User: What surface does this 70-residue minibinder cover on its target, a DUF4325 domain-containing protein from Bacillaceae?

Target: MERVFVKDIINSKIAVSPEKGELLYRYLENAIHKRKKTTLSFLDVNDTTTAFLNKAIGNLYNHFSSDVLNQTLTIADMDNLDKYLLSKVITRAKLDIKTNENLTKNIDEVFENE

Starting binder: MSEEEKRALRAIRFARIFLRINMASGTLSEEELARALRLLDGEISREEFEEMFRKNAGKFSPEQVAKLFA

Predicted starting complex, target first:
């Protein structure tokens, strides 16, 4: 288990922009591909937005299963507001994946009768 | 940081304070809550959020306002 800090990964205590979210996303993607168990700490991060959190963490759900993420990634040191914001981001990411899967399934069913 | 970026960050900090107050007391209308969340999603402009903030300025203590400059 390795503990890493958002402020160090994005070189800032201000976690508001999608660009900074992309930096964090790329770090986490690499760690998860290597199956490196990671505790991601929000210690000393002064500001977050759902724009940042969606790019950094929500986007992981487009590329990894919830089971893989639950086994490899732990979020730490968030205050109650940031936990609330993150929960909204994760819920929305999971809903979008479910909607896309249903569309893909319907398309495949149409072509099965060829 | 540009002046526009500083103003945008200030609006984000106001929205976060707004949401913290609602978590503690439940005093925000459904519209006010939604606008704060949309600002944090990047879906509305700073100006759109600031109009709502002016309507709610009396809900913030001087200490809470001072956090915008911390």
């Amino acid at each position: 288990m390795e503990r890493v800090f958002v402020k160090d990964i994005i070189n800032s205590k201000i976690a508001v922009s999608p660009e900074k979210g992309e930096l964090l996303y790329r770090y986490l993607e690499n760690a998860i591909h290597k199956r490196k168990k990671t505790t991601l700490s929000f210690l000393d991060v002064n500001d977050t937005t759902t724009a940042f959190l969606n790019k950094a963490i929500g986007n992981l759900y487009n590329h990894f299963s919830s089971d893989v993420l639950n086994q490899t990634l732990t979020i730490a040191d968030m205050d109650n507001l940031d936990k609330y914001l993150l929960s909204k981001v994760i819920t929305r990411a999971k809903l979008d994946i479910k909607t896309n899967e249903n569309l893909t399934k319907n398309i495949d069913e149409v072509f099965e009768n060829e | 940081m540009s002046e526009e970026e500083k103003r945008a960050l200030r609006a984000i900090r106001f929205a976060r304070i707004f949401l913290r107050i609602n978590m503690a007391s439940g005093t925000l209308s459904e519209e006010e809550l939604a606008r704060a969340l949309r600002l944090l999603d990047g879906e509305i402009s700073r100006e759109e959020f600031e109009e709502m903030f002016r309507k709610n300025a009396g809900k913030f203590s001087p200490e809470q306002v001072a956090k915008l400059f911390a």

Expert: It covers target loops bearing Ile14, Val16, Asn46 to Thr49 and Asp79, along with helical surface at Thr50, Ala51 and between Asn80 and Arg92. The patch mixes hydrophobic, polar and charged side chains, and the binder meets it with helices 1 and 2. All structures and effects of swaps here are computed predictions, not measurements.

User: Is the p.Arg20Tyr and p.Leu40Tyr design expected to keep, gain or lose binding?

Expert: Likely to lose a great deal against the start. Binder Arg20, in helix 1, forms a salt bridge with target Asp79 and touches Leu81, while binder Leu40, in helix 2, rests against target Thr49 and Leu85. The variant has no reliable placement. Lost charge, added bulk or both could be responsible.

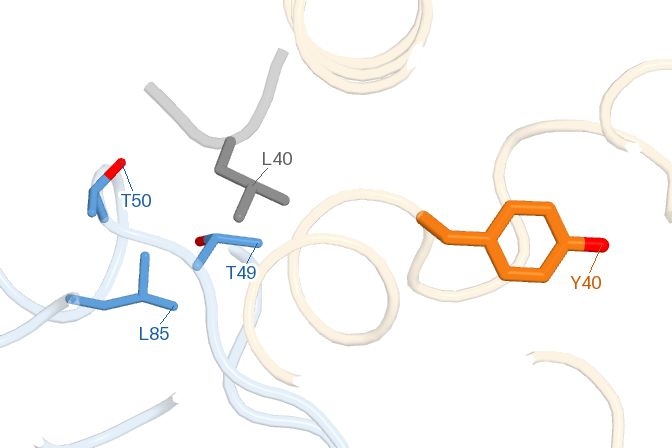
The p.Leu40Tyr swap laid onto the earlier pose, with the old side chain gray, the new one orange and target Thr49, Thr50 and Leu85 blue. Each close-up shows one of several predicted models, with close polar atoms joined by dashes; the text follows the consensus of the predictions, so the two can differ.

User: State how p.Arg16Leu alters the interaction.

Expert: The predicted interaction is greatly diminished. From helix 1, binder Arg16 hydrogen-bonds to the side chain and backbone of target Thr48, pairs with Asp82 and lies against Leu81. Leucine cannot make those polar bonds, which may be why no dependable binding position emerges.

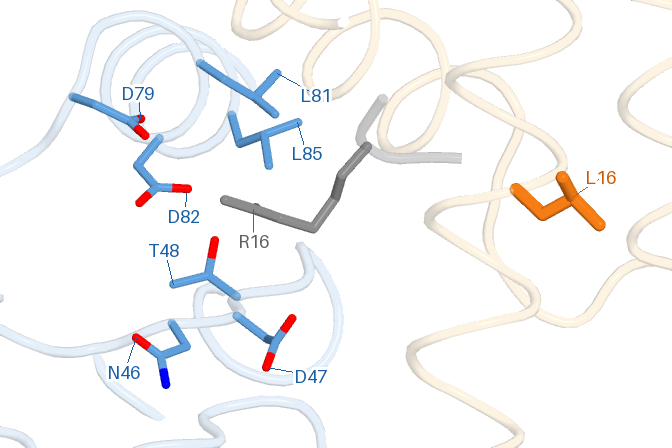
The p.Arg16Leu swap laid onto the earlier pose, near target Thr48, Leu81 and Asp82.

User: Is p.Arg20Gln with p.Leu40Glu expected to enhance or reduce affinity?

Expert: Expected to reduce it sharply, leaving the docking uncertain. Glutamine has no charge to offer target Asp79, and glutamate brings a charge toward the target's hydrophobic Leu85. Either could be costly.

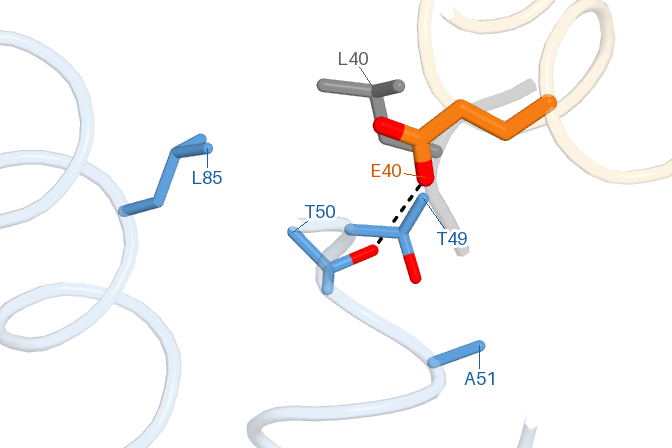
The p.Leu40Glu swap with target Thr49, Thr50, Ala51 and Leu85.

User: Would p.Leu9Phe with p.Leu40Ile keep, gain or lose binding?

Expert: Likely to lose heavily. Binder Leu9, in helix 1, originally touches target Ile14 and Asp47, but this design cannot be placed with confidence. Both swaps stay hydrophobic, so the trouble may be shape: a larger ring at position 9, or branching nearer the backbone at 40.

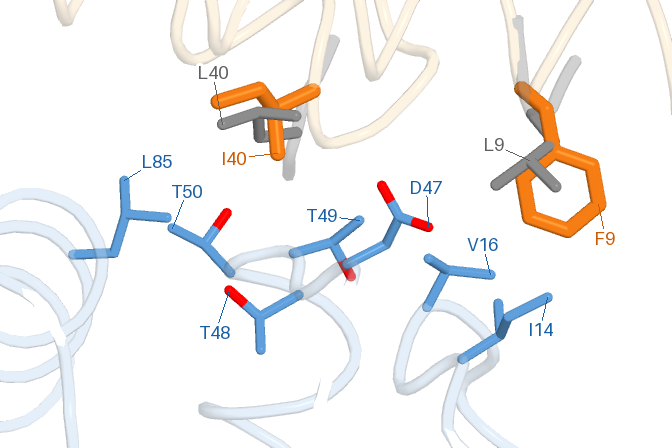
The p.Leu40Ile and p.Leu9Phe swaps with target Ile14, Asp47, Thr49 and Leu85.

User: How do p.Phe18Leu and p.Met52Phe together alter the interaction?

Expert: The modelled interaction is enhanced, and this becomes the best design so far. Neither position, in binder helices 1 and 3, holds a target contact before or after. The binder's own packing may improve, but the contacts do not explain the gain.

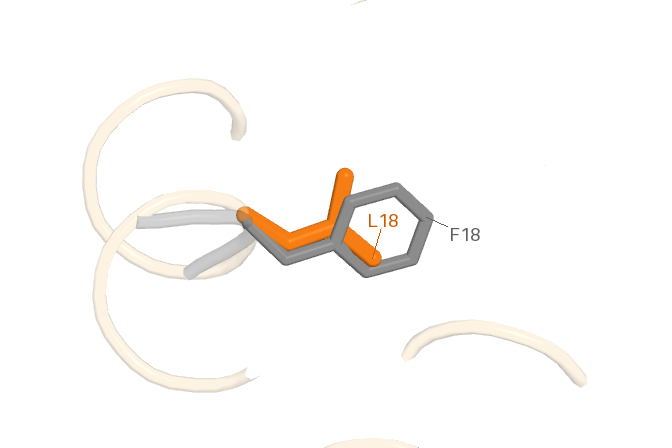
The p.Phe18Leu swap, with no target residue close enough to draw.

User: On that background, is p.Arg13Phe affinity-enhancing or affinity-reducing?

Expert: Expected to be strongly reducing. This helix 1 position still touches target Asp47, but the neutral ring cannot keep the salt bridge. Binder Arg16 picks up a bridge to Asp47 while losing its bond to the side chain of target Thr48, and binder Leu9 leaves target Ile14 and Asp47. Removing the charge seems to unsettle its neighbours.

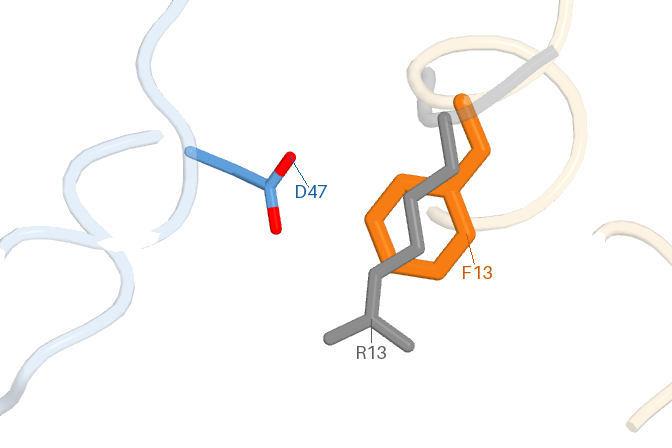
The p.Arg13Phe swap beside target Asp47.

User: Should p.Leu9Phe with p.Leu19Met keep, gain or lose binding?

Expert: Likely to lose binding. Binder Phe9 keeps target Ile14 but gives up Asp47. Further along helix 1, Met19 reaches target Tyr84 and Leu85 as well as Leu81, which leucine already touched. That wider reach does not make the pair an improvement.

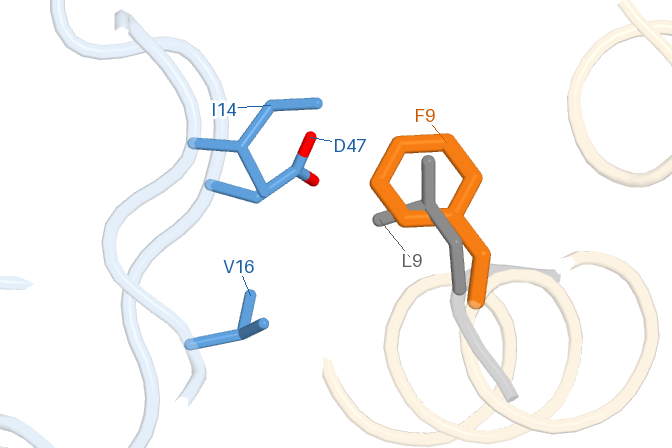
The p.Leu9Phe swap with target Ile14, Val16 and Asp47.

User: State the effect of p.Glu50Lys plus p.Phe69Tyr.

Expert: The predicted interaction is enhanced, and both swaps join the best design so far. One reverses a charge in binder helix 3, and the other adds a hydroxyl in helix 4. Neither site steadily meets the target, so the cause is unclear and neither swap can take sole credit.

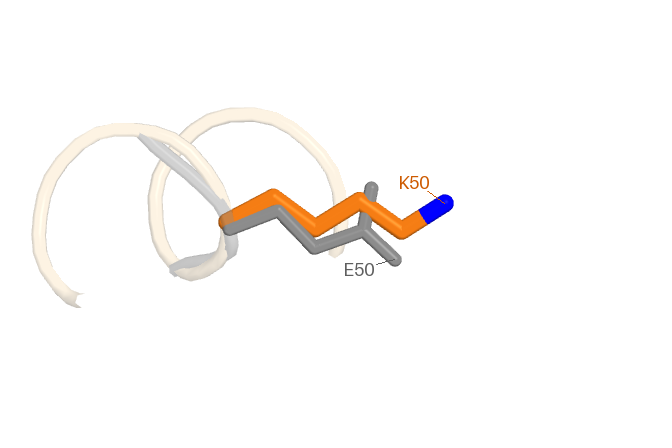
The p.Glu50Lys swap, with no target residue within drawing range.

User: Is p.Leu40Arg expected to raise or lower affinity?

Expert: Expected to lower it greatly, with no trustworthy pose. Binder Leu40 nestles against target Thr49 and Leu85 while its backbone hydrogen-bonds to Thr50 and Ala51. A long, charged side chain probably fits poorly there and may disturb those backbone bonds too.

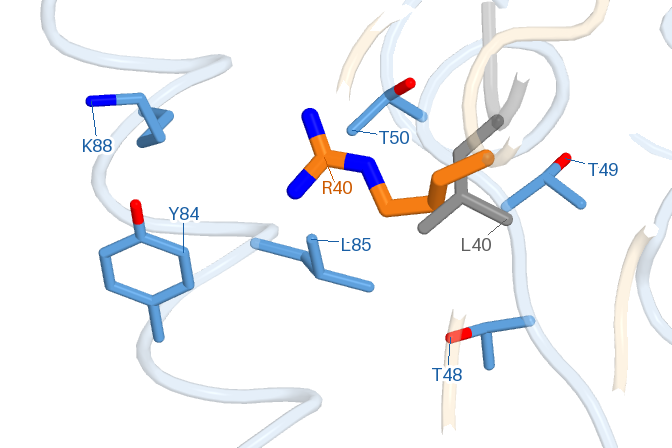
The p.Leu40Arg swap laid onto the earlier pose, near target Thr49, Thr50, Leu85 and Lys88.

User: Does p.Phe60Leu keep, gain or lose binding?

Expert: Likely to gain binding, so it is carried forward. A smaller hydrophobic side chain replaces a ring in a binder loop. Neither has a lasting target contact that would account for the gain.

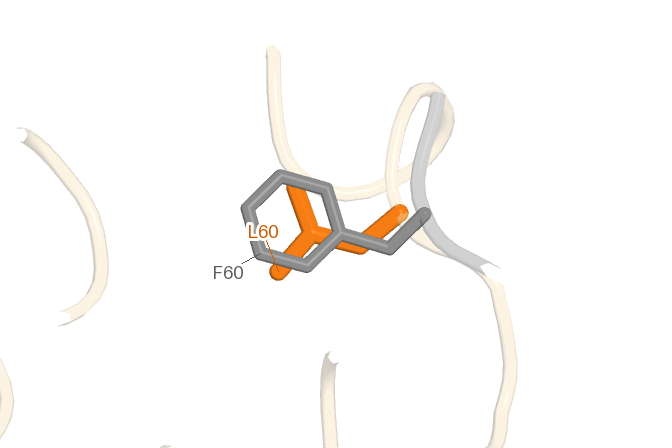
The p.Phe60Leu swap, with no target residue near enough to show.

User: How does p.Arg13Gln with p.Met23Lys change the interaction?

Expert: The computed interaction is much diminished, and the binder finds no convincing position. Glutamine cannot form the salt bridge to target Asp47. Lysine puts a charge in helix 1 where binder Met23 lay against target Asn80 and Leu81. Either may contribute.

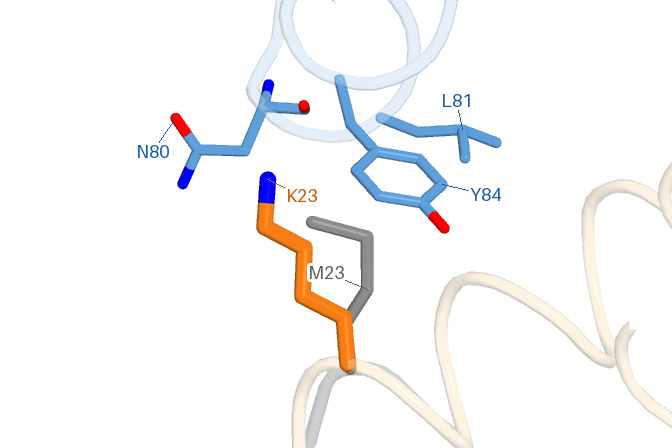
The p.Met23Lys swap laid onto the earlier pose, by target Asn80, Leu81 and Tyr84.

User: Is p.Arg20Ala affinity-enhancing or affinity-reducing?

Expert: Expected to be severely reducing, with the docking unresolved. Alanine lacks both the charge that pairs with target Asp79 and the long stem that covers Leu81. This lone swap suggests binder Arg20 matters in its own right.

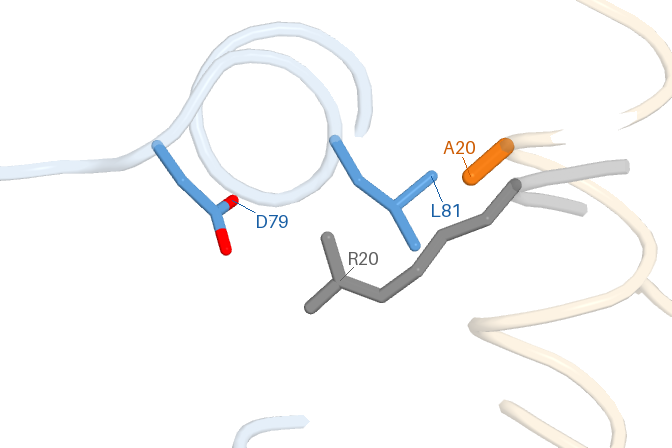
The p.Arg20Ala swap with target Asp79 and Leu81.

User: Would p.Arg46Gln keep, gain or lose binding?

Expert: Likely to keep it about level, and the swap is not adopted. This arginine sits in binder helix 3 without a steady target partner, as does its replacement, which may be why its charge is dispensable.

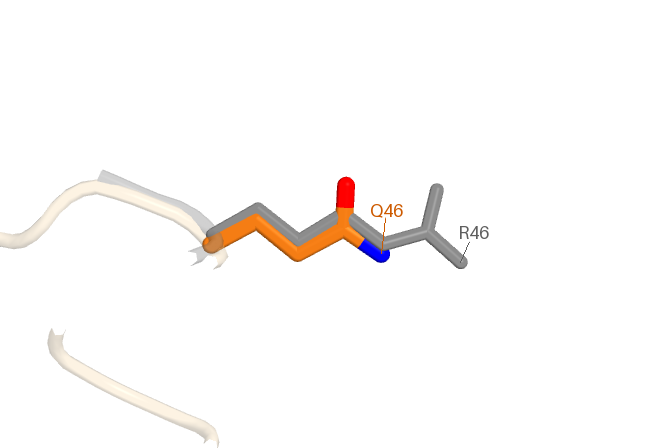
The p.Arg46Gln swap, with no target residue close enough to draw.

User: State how p.Glu30Pro alters the interaction.

Expert: It leaves the predicted interaction essentially unaltered, so the best design so far stands. Proline often disrupts helices but appears tolerated at this spot in binder helix 2, where neither residue consistently touches the target.

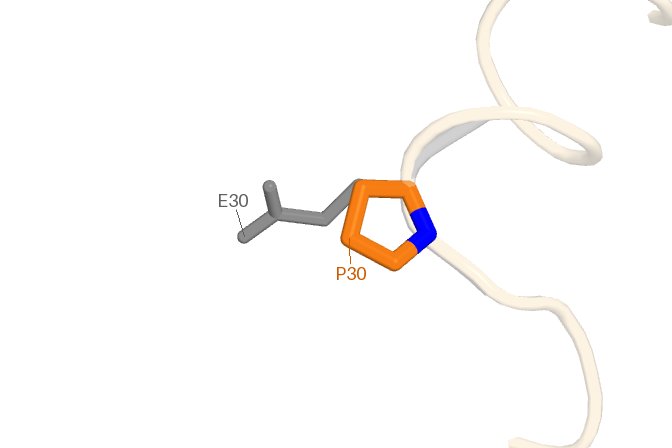
The p.Glu30Pro swap, with no target residue within drawing range.

User: Should p.Arg16Leu with p.Lys67Arg enhance or reduce affinity?

Expert: Expected to reduce it greatly. Binder Leu16 touches target Asp47 in place of arginine's links to Thr48, Leu81 and Asp82. The binder shifts, parting its Leu9, Ile12 and Leu37 from target Asp47, Thr49 and Lys88, respectively. Position 67, in helix 4, has no steady contact either way, and the earlier lone swap points to p.Arg16Leu as the likely cause.

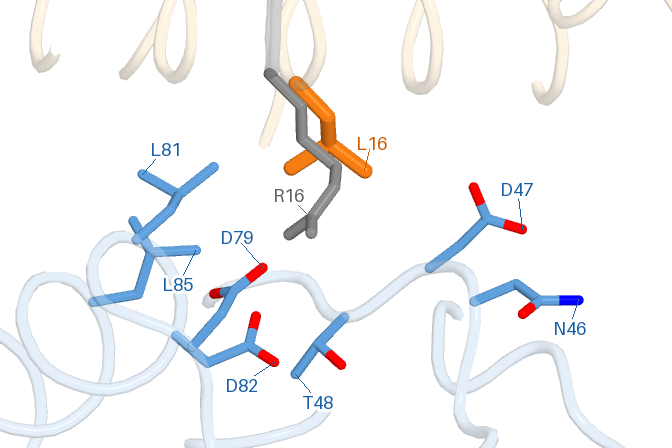
The p.Arg16Leu swap with target Asp47, Thr48, Leu81 and Asp82.

User: Will p.Arg13Glu with p.Arg20Glu keep, gain or lose binding?

Expert: Likely to lose by a wide margin. Both salt bridges vanish: binder Glu13 sits near target Asp47, where like charges presumably repel, and binder Glu20 retains only target Leu81. Binder Leu9 also slips off Asp47.

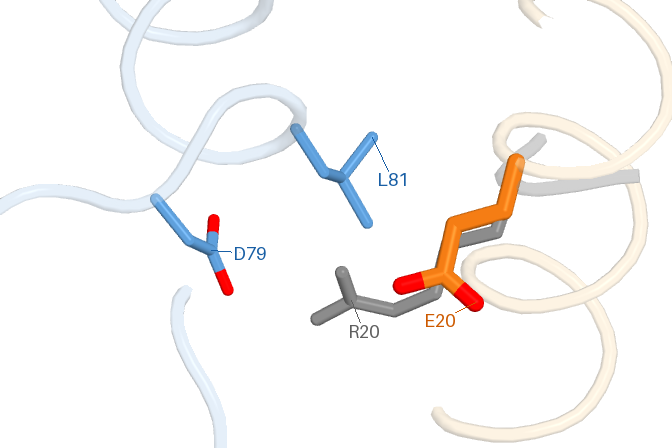
The p.Arg20Glu swap with target Asp79 and Leu81.

User: State what p.Leu40Met with p.Asp41Ile does to the interaction.

Expert: The modelled interaction is greatly diminished. Binder Met40 keeps target Thr49 but loses Leu85 and the backbone bonds to Thr50 and Ala51. Next door in helix 2, Ile41 merely rests on target Thr50, where aspartate hydrogen-bonded to it and paired with Arg92. Hydrophobic contact seems a poor substitute for that network, though the swaps' effects cannot be separated.

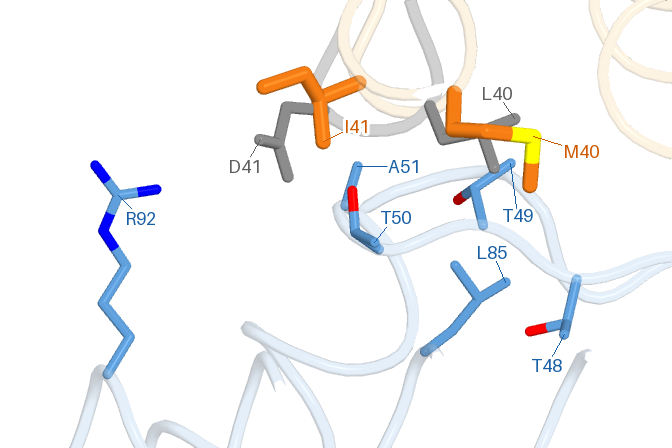
The p.Leu40Met and p.Asp41Ile swaps with target Thr49, Thr50, Ala51, Leu85 and Arg92.

User: Which design is best overall?

Expert: The one carrying p.Phe18Leu, p.Glu50Lys, p.Met52Phe, p.Phe60Leu and p.Phe69Tyr. It is predicted to bind far better than the start, through a confidently modelled interface with the same contacts.

Final binder: MSEEEKRALRAIRFARILLRINMASGTLSEEELARALRLLDGEISREEFKEFFRKNAGKLSPEQVAKLYA

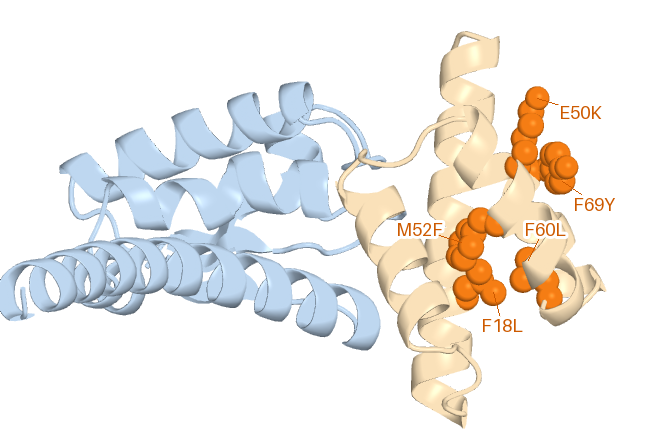
The whole final complex, with the target pale blue, the binder pale orange and side chains that differ from the start as orange spheres.

User: What does this target want from a binder?

Expert: The predictions favor arginines at binder positions 13, 16 and 20, on one helical face, meeting target Asp47, Asp82 and Asp79, with Arg16 also bonding to target Thr48. They favor leucine at 40, against target Thr49 and Leu85, with its backbone bonded to Thr50 and Ala51. Aspartate at 41 appears to suit target Thr50 and Arg92, though that evidence comes from a paired swap. Binder Leu9, Ile12, Leu19, Met23 and Leu37 supply the surrounding hydrophobic contact.

The predictions argue against neutralizing or reversing those arginines, and against replacing Leu40, although only arginine is tested there alone. They favor keeping this interface intact and seeking gains at positions that do not steadily touch the target.